# Mutating an antibody Fv against factor XI

The target was an Apple domain of human coagulation factor XI.

Target sequence: CNKDIYVDLDMKGINYNSSVAKSAQECQERCTDDVHCHFFTYATRQFPSLEHRNICLLKHTQTGTPTRITKLDKVVSGFSLKSC

Starting Fv, numbered sequentially along each chain: VH: EVQLLESGGGLVQPGGSLRLSCAASGFTFSDSQMSWVRQAPGKGLEWVSSIYSEGDLIYYADSVKGRFTISRDNSKNTLYLQMNSLRAEDTAVYYCARSRTSEYELPPGFDVWGQGTTVTVSS VL: QAVLTQPASLSASPGASASLTCTLRSGISADSYFIYWYQQKPGSPPQYLLRYQSEPRKQQGSGVPSRFSGSKDASANAGILLISGLQSEDEADYYCMIKDHGRGVFGGGTKLTVL

Folding the sequences together gives this model.
Amino acid sequence: CNKDIYVDLDMKGINYNSSVAKSAQECQERCTDDVHCHFFTYATRQFPSLEHRNICLLKHTQTGTPTRITKLDKVVSGFSLKSC
Amino acid sequence: EVQLLESGGGLVQPGGSLRLSCAASGFTFSDSQMSWVRQAPGKGLEWVSSIYSEGDLIYYADSVKGRFTISRDNSKNTLYLQMNSLRAEDTAVYYCARSRTSEYELPPGFDVWGQGTTVTVSS
Amino acid sequence: QAVLTQPASLSASPGASASLTCTLRSGISADSYFIYWYQQKPGSPPQYLLRYQSEPRKQQGSGVPSRFSGSKDASANAGILLISGLQSEDEADYYCMIKDHGRGVFGGGTKLTVL
């Protein structure tokens, strides 16, 4: 399983769930607990957009991997840990 | 301009089957989450099932899981609901509903609804 | 126990305001959820009004008048739909909804009477 945390990188996929989370760890726990979540992107409290601060985005793709990875300051991305 | 049109409702006996269709027009169907929401006579709204754009991300209400199958054909801009093992409590108006998805927007609600198709399950 | 609870009915006068509540059961927090609101008039499908999580995270449905607005009452664990300047056409059923792990959950609805 992939336990790495990717700072300032957005992993692209179907954004099927958005919710408020206190931390990237909490966001990863939600992804790990959701059978459909493959990876997540969490916008930190330093993210410029007030709308997106502290938002946990759960992502899904047909392959289980991001379709694209792009630079985006003040977000954190990571994978579901259910395969661990 | 944006429209959803349900069809396939009717009268069916308990234990029977029925297939609903929802024809979509005026928007990019393949980019949308699609859902079925039902309303029994004189009752409130009950979410039934949702399917995301690629067709492999699917959710069901517990009351229909194992009996109903949602599917979509993006080449025909059509959403389907196969209803098997129908029960009296499945009697309702069935609405097709859309929710747009975007990586830049937080999730909107069901912003487009069809007029509904009526399913009656009666002996 | 119902996940979302709405009062069955509410009455208010033309020109006044109505405050419709949507209470989440214990164990889930209104602070974490986007709360969606729909209006339904007799014989018609529901129409999307708005969603609300917080002021930075609100969204008005297309063509929905600004006199419809959302808020929350954290102490009551509830979402609120405020309708100001009530008009006779606001008489309708109103439903709240949340999405929980991709699944939709509706409240039982409130019948608003304007008289």

All structures and binding effects described here came from computation, not measurement.

## CDR-H2 and the light-chain loops

Once VH Y52F/VL H101K was made in trial 1, the binder was predicted to grip the target more tightly than the starting design did. VH Phe52 still rested against target Tyr16, though without a hydroxyl it lost the hydrogen bond to that residue's backbone. VL His101 had only grazed target Asn17 and Asp34, whereas lysine bonded to Asn17 through its backbone and lay against the oppositely charged Asp34. Either mutation could have driven the gain, and the pair became the current lead.

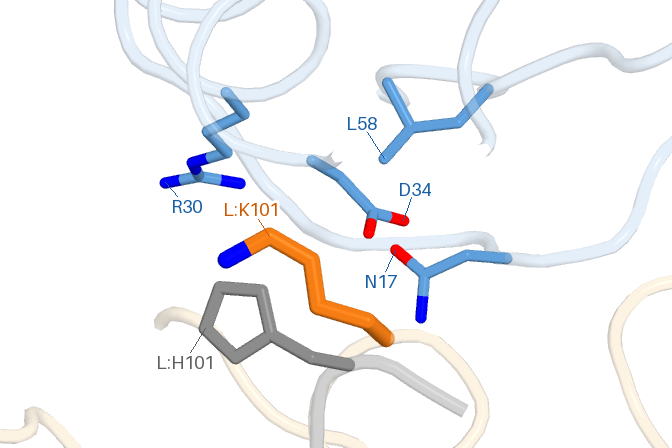
VL H101K, with the old side chain in gray, the new one in orange, and target Asn17, Arg30, Asp34 and Leu58 in blue. Here and below, any dashes link polar atoms that lie close in one sampled model; the text follows the consensus of the predictions, so the two can differ.

Swapping in VL F34Y/R57V in trial 2 left a far weaker predicted binder than the current lead. VL Phe34 had sat against target Ser18 and Ile55, while VL Arg57 had hydrogen-bonded to the backbone of target Glu51 and Arg53. Valine's side chain cannot make such bonds, but the modelled complex was too uncertain to show what either new residue did.

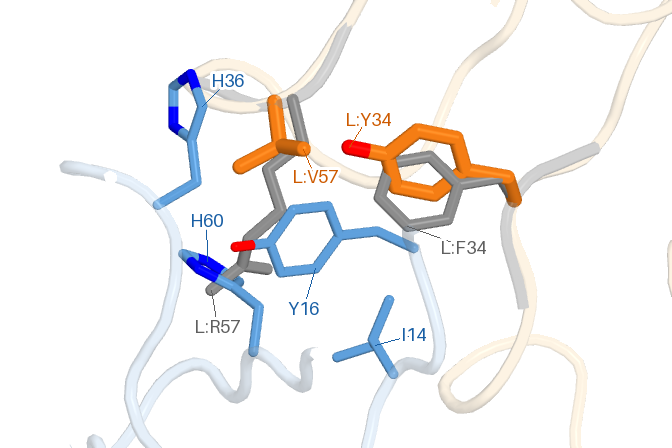
VL F34Y/R57V, with the old binder laid onto the new pose near target Ile14, Tyr16, His36 and His60.

With VL R57Y/K99L in trial 3, the computed grip was much worse. The pair removed two positive charges: VL Arg57 had lain against target Glu51 and Ile55, and VL Lys99 had just brushed target Asn17. Lost attraction to Glu51 was a plausible cause, though the mutant could not be placed reliably.

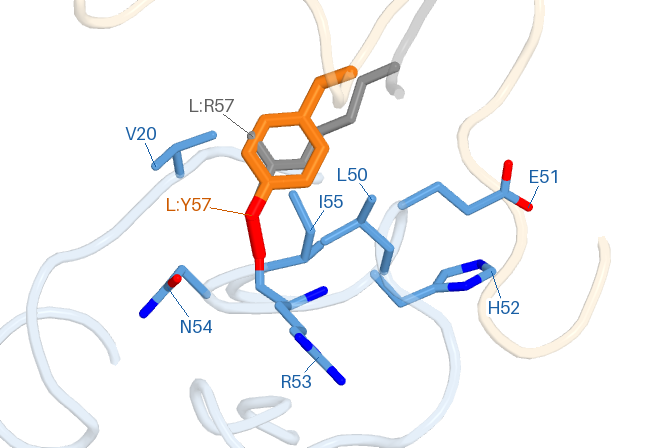
VL R57Y beside target Val20 and the stretch from Leu50 to Ile55.

## CDR-H3 and CDR-L2 along the Glu51 loop

Trial 4 brought VH L106P/VL P56D, which slightly worsened predicted binding. VH Leu106 had covered target Glu51, His52 and Ile55, while the compact proline met Ser18 instead. VL Asp56 kept the contact with target Leu50, but set a charge against a hydrophobic side chain. The salt bridge from VH Glu103 to target Lys12 also disappeared.

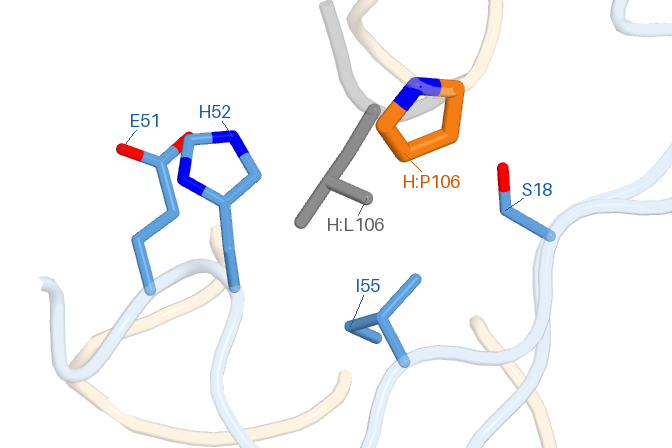
VH L106P with target Ser18, Glu51, His52 and Ile55.

## Packing around Tyr16 and Ile55

VH F52M, applied alone in trial 5, yielded a looser binder in the prediction. Methionine touched target Tyr16 as phenylalanine had, but nearby VH Asp56 lost its packing against target His60, and VH Tyr59 its hydrogen bond to target Asp34. A rigid aromatic ring may seat CDR-H2 better than a flexible chain does.

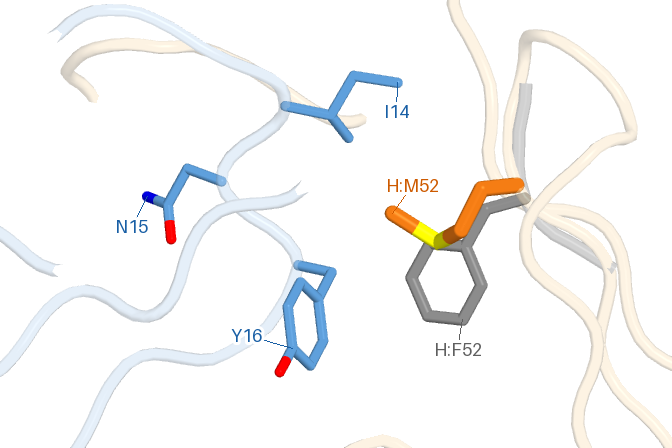
VH F52M with target Ile14, Asn15 and Tyr16.

Where VH L57N/VL F34L was made, in trial 6, predicted affinity fell sharply. VH Leu57 had nestled among the rings of target Tyr16, His36 and His60, a setting that probably suits polar asparagine less well. The VL mutation took away the ring lying on target Ser18 and Ile55. No trustworthy arrangement of the complex emerged, and neither mutation could be singled out.

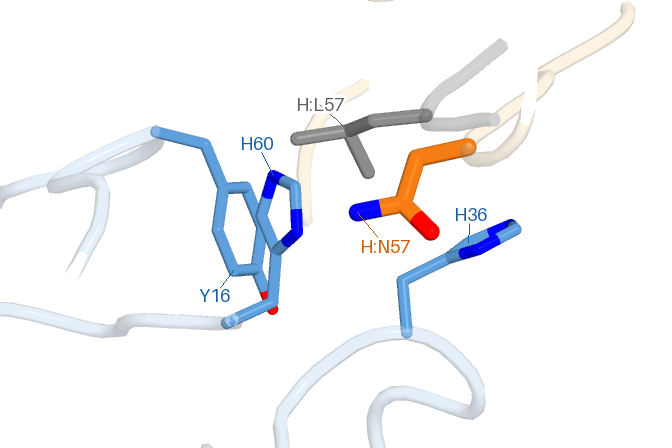
VH L57N with target Tyr16, His36 and His60.

## CDR-L2 opposite Glu51

Once VH E54H/VL R57E was made in trial 7, the binder was expected to hold on far more loosely than the current lead. VL Glu57 lost arginine's bonds to the target backbone and its contact with Ile55, and sat against target Glu51, where like charges probably repelled. VH His54 kept glutamate's contact with target Gln62 but not the one with Ile14.

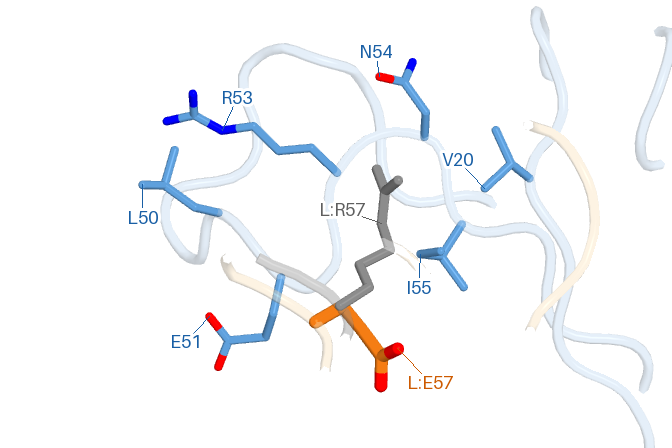
VL R57E with target Val20, Leu50, Glu51, Arg53, Asn54 and Ile55.

Swapping in VL R57M by itself in trial 8 left a weaker predicted binder. Methionine preserved the packing against target Glu51 and Ile55, but the hydrogen bonds to the backbone of Glu51 and Arg53 were gone, as was the salt bridge between VH Glu103 and target Lys12. This single mutation suggested that a long side chain was not enough without arginine's charge or hydrogen-bond donors.

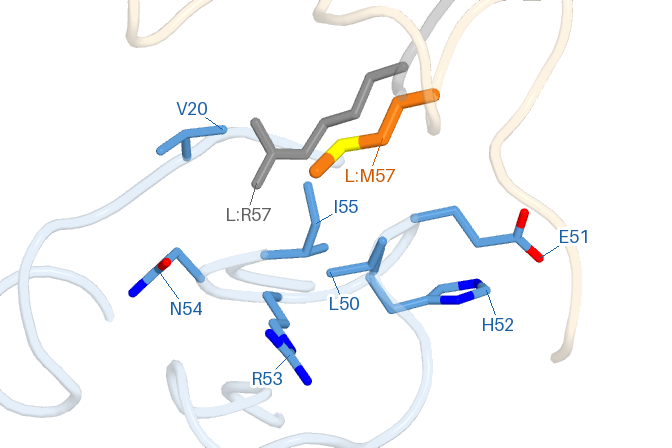
VL R57M among target Val20 and residues Leu50 through Ile55.

With VL R57Y/K101S in trial 9, the modelled binder gripped far worse. VL Tyr57 bonded to the backbone of target Leu50 and Arg53 and lay against Glu51, His52 and Ile55. VL Ser101 hydrogen-bonded to target Asp34 but lost lysine's backbone bond to Asn17, while CDR-H2 lost hydrogen bonds to target Asp34 and His36. The new contacts apparently could not offset those losses or the missing positive charges. The trial 1 design remained the current lead.

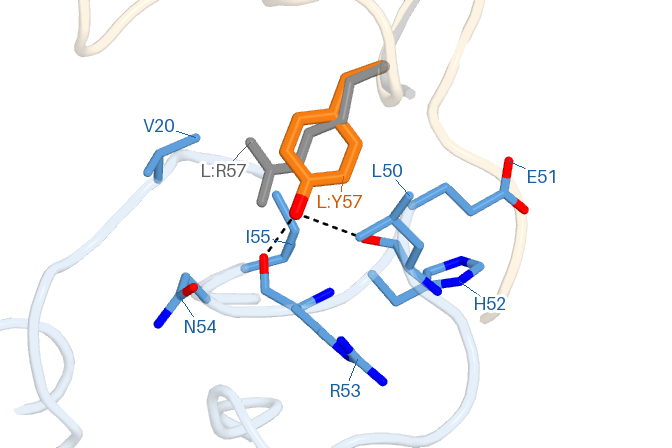
VL R57Y with target Val20 and the Leu50 to Ile55 segment.

## CDR-H3 and the surrounding loops

Trial 10 introduced VH E105Y/VL S32V, which slightly improved computed binding. VH Glu105 had made no lasting contact, and tyrosine only skimmed target His52, although neighboring VH Tyr104 gained packing against target Leu57 and Leu72. VL Val32 kept the backbone-to-backbone bond with target Val20 while giving up serine's side-chain bond. Removing an acid near target Glu51 may have helped, but the two effects were not separated. Both mutations joined the current lead.

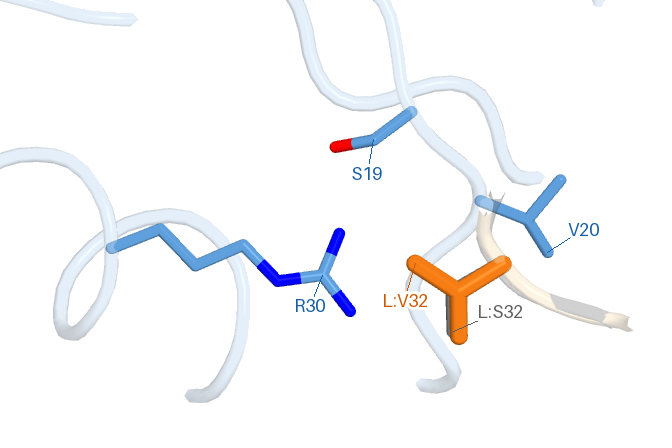
VL S32V with target Ser19, Val20 and Arg30.

VH E54N/T101V, applied in trial 11, yielded looser predicted binding. The shorter VH Asn54 stayed on target Ile14 but no longer reached Gln62, and VH Val101, like threonine, hardly met target Asn15. Hydrogen bonds from VH Ile58 and Tyr59 to target His36 and Asp34 vanished, suggesting a wider disturbance of CDR-H2.

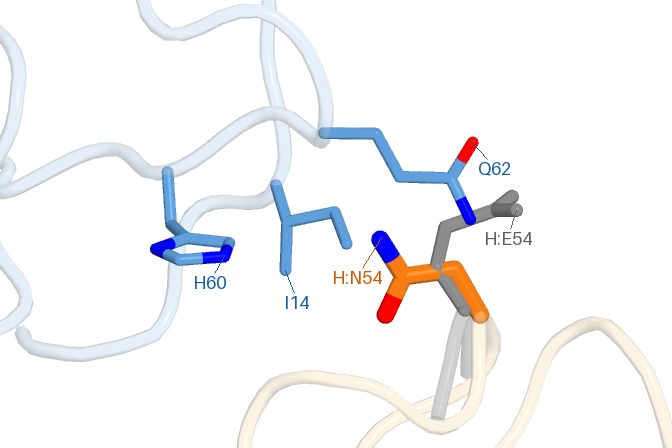
VH E54N with target Ile14, His60 and Gln62.

Where VH T101H/Y104H was made, in trial 12, modelled affinity was roughly preserved. VH His101 reached target Ile14, Asn15 and Tyr16, where threonine had made only glancing contact. VH His104, however, gave up tyrosine's contacts with target His52, Leu57 and Leu72. Gains and losses may have cancelled, and the pair was not kept.

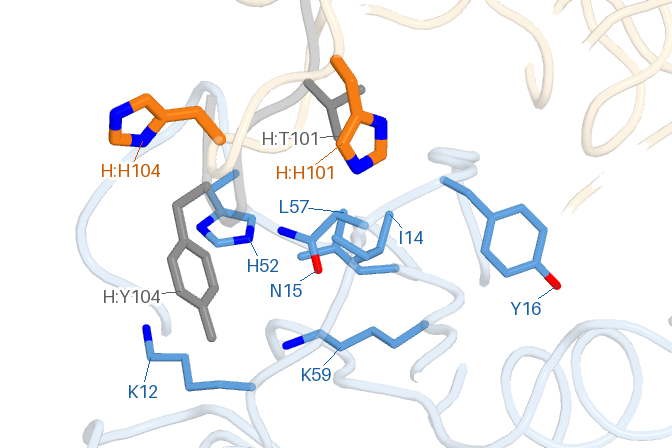
VH T101H/Y104H with target residues including Ile14, Asn15, Tyr16, His52 and Leu57.

Once VL K99R was made in trial 13, the binder was predicted to grip slightly more tightly, and it became the current lead. Arginine retained the positive charge in CDR-L3 and, like lysine, only brushed target Asn17. The contacts did not explain this small gain.

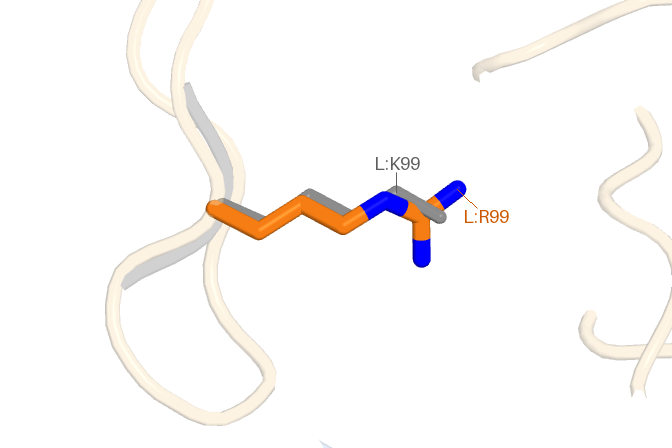
VL K99R, with no target residue close enough to be drawn.

Swapping in VH Y104D/L106P in trial 14 left a binder predicted to be about as good as the current lead. VH Asp104 shed tyrosine's hydrogen bond to target Asp10 and its packing against target Leu57 and Leu72. VH Pro106 lost leucine's contacts with target Glu51 and His52. VH Tyr105 settled onto target Ile55, perhaps compensating, but neither mutation was carried forward.

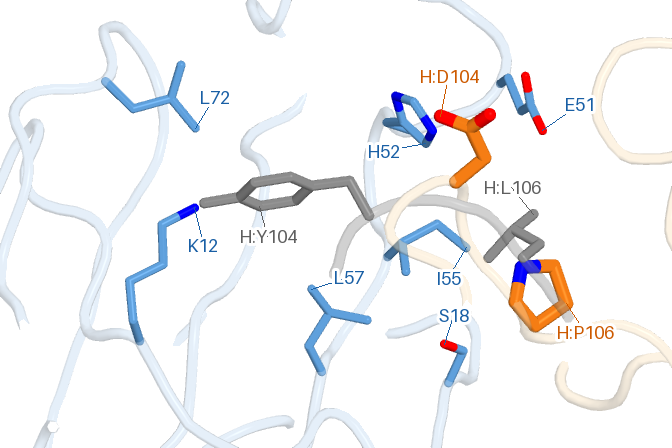
VH Y104D/L106P with target Lys12, Ser18, Glu51, His52, Ile55, Leu57 and Leu72.

With VH L106P/VL D100H in trial 15, the expected grip was far worse. Proline again traded target Glu51 and His52 for Ser18, and VL His100 lost aspartate's faint contact with target Asn17. Further away, hydrogen bonds to target Val20, Asp34 and His36 disappeared. Proline had cost little in other pairings, so the loss of VL Asp100, or the combination, may have unsettled the loops.

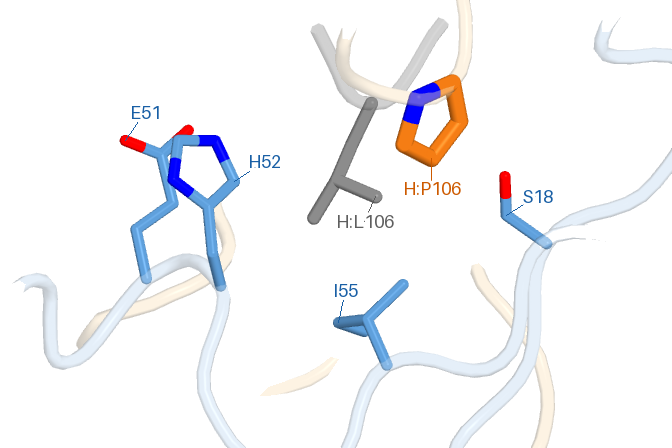
VH L106P beside target Ser18, Glu51, His52 and Ile55.

Trial 16 brought VH Y104D/VL R57K, which improved predicted binding. VL Lys57 kept arginine's charge and its packing against target Glu51 and Ile55, added Val20, and bonded to the backbone of Leu50 and Arg53 rather than Glu51 and Arg53. VH Asp104 exchanged tyrosine's contacts for a light touch on target Asn15. The result fitted a preference for positive charge beside Glu51, although neither mutation was tested alone. Both were kept.

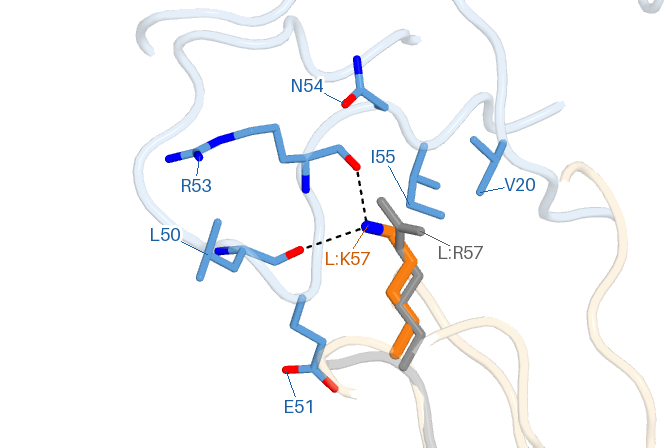
VL R57K with target Val20, Leu50, Glu51, Arg53, Asn54 and Ile55.

## The whole interface

The best design overall came from trial 16 and carried VH Y52F/Y104D/E105Y and VL S32V/R57K/K99R/H101K. It was predicted to bind far better than the starting Fv, and its interface was modelled with confidence.

Final sequence: VH: EVQLLESGGGLVQPGGSLRLSCAASGFTFSDSQMSWVRQAPGKGLEWVSSIFSEGDLIYYADSVKGRFTISRDNSKNTLYLQMNSLRAEDTAVYYCARSRTSEDYLPPGFDVWGQGTTVTVSS VL: QAVLTQPASLSASPGASASLTCTLRSGISADVYFIYWYQQKPGSPPQYLLRYQSEPKKQQGSGVPSRFSGSKDASANAGILLISGLQSEDEADYYCMIRDKGRGVFGGGTKLTVL

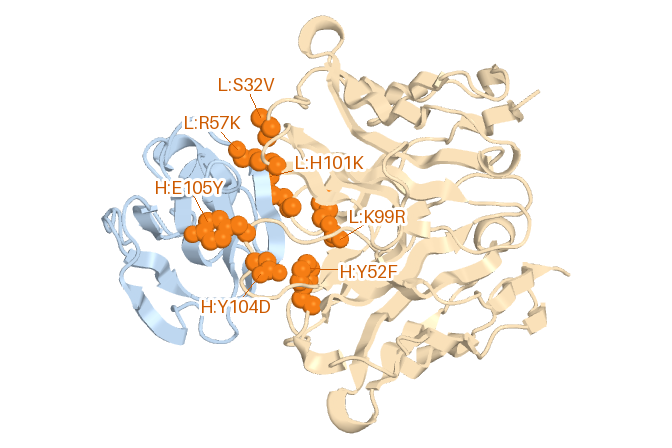
The final complex, with the target in pale blue, the binder in pale orange and the side chains that differ from the start as orange spheres.

The predictions most consistently favored a long, positively charged side chain at VL 57, able to lie against target Glu51 and Ile55 and donate hydrogen bonds to the nearby backbone. Arginine and lysine both served. Methionine fell short on its own, and every pair containing valine, tyrosine or glutamate there fared far worse.

Around target Tyr16, His36 and His60, they favored an aromatic ring at VH 52 and a well-seated CDR-H2, with leucine at VH 57 and glutamate at VH 54. Hydrogen bonds from VH Tyr59 and the backbone of VH Ile58 were often lost in weaker designs. The better designs also had VL Lys101 beside target Asp34, and VL Phe34, VH Tyr105 and VH Leu106 as hydrophobic cover near target Ile55, though these preferences rested on paired mutations.

VH 104 appeared tolerant, accepting histidine or aspartate despite the lost packing. Elsewhere, the predictions favored avoiding an acid opposite target Glu51, a small polar side chain at VH 57, and proline at VH 106, which never appeared in an improved design.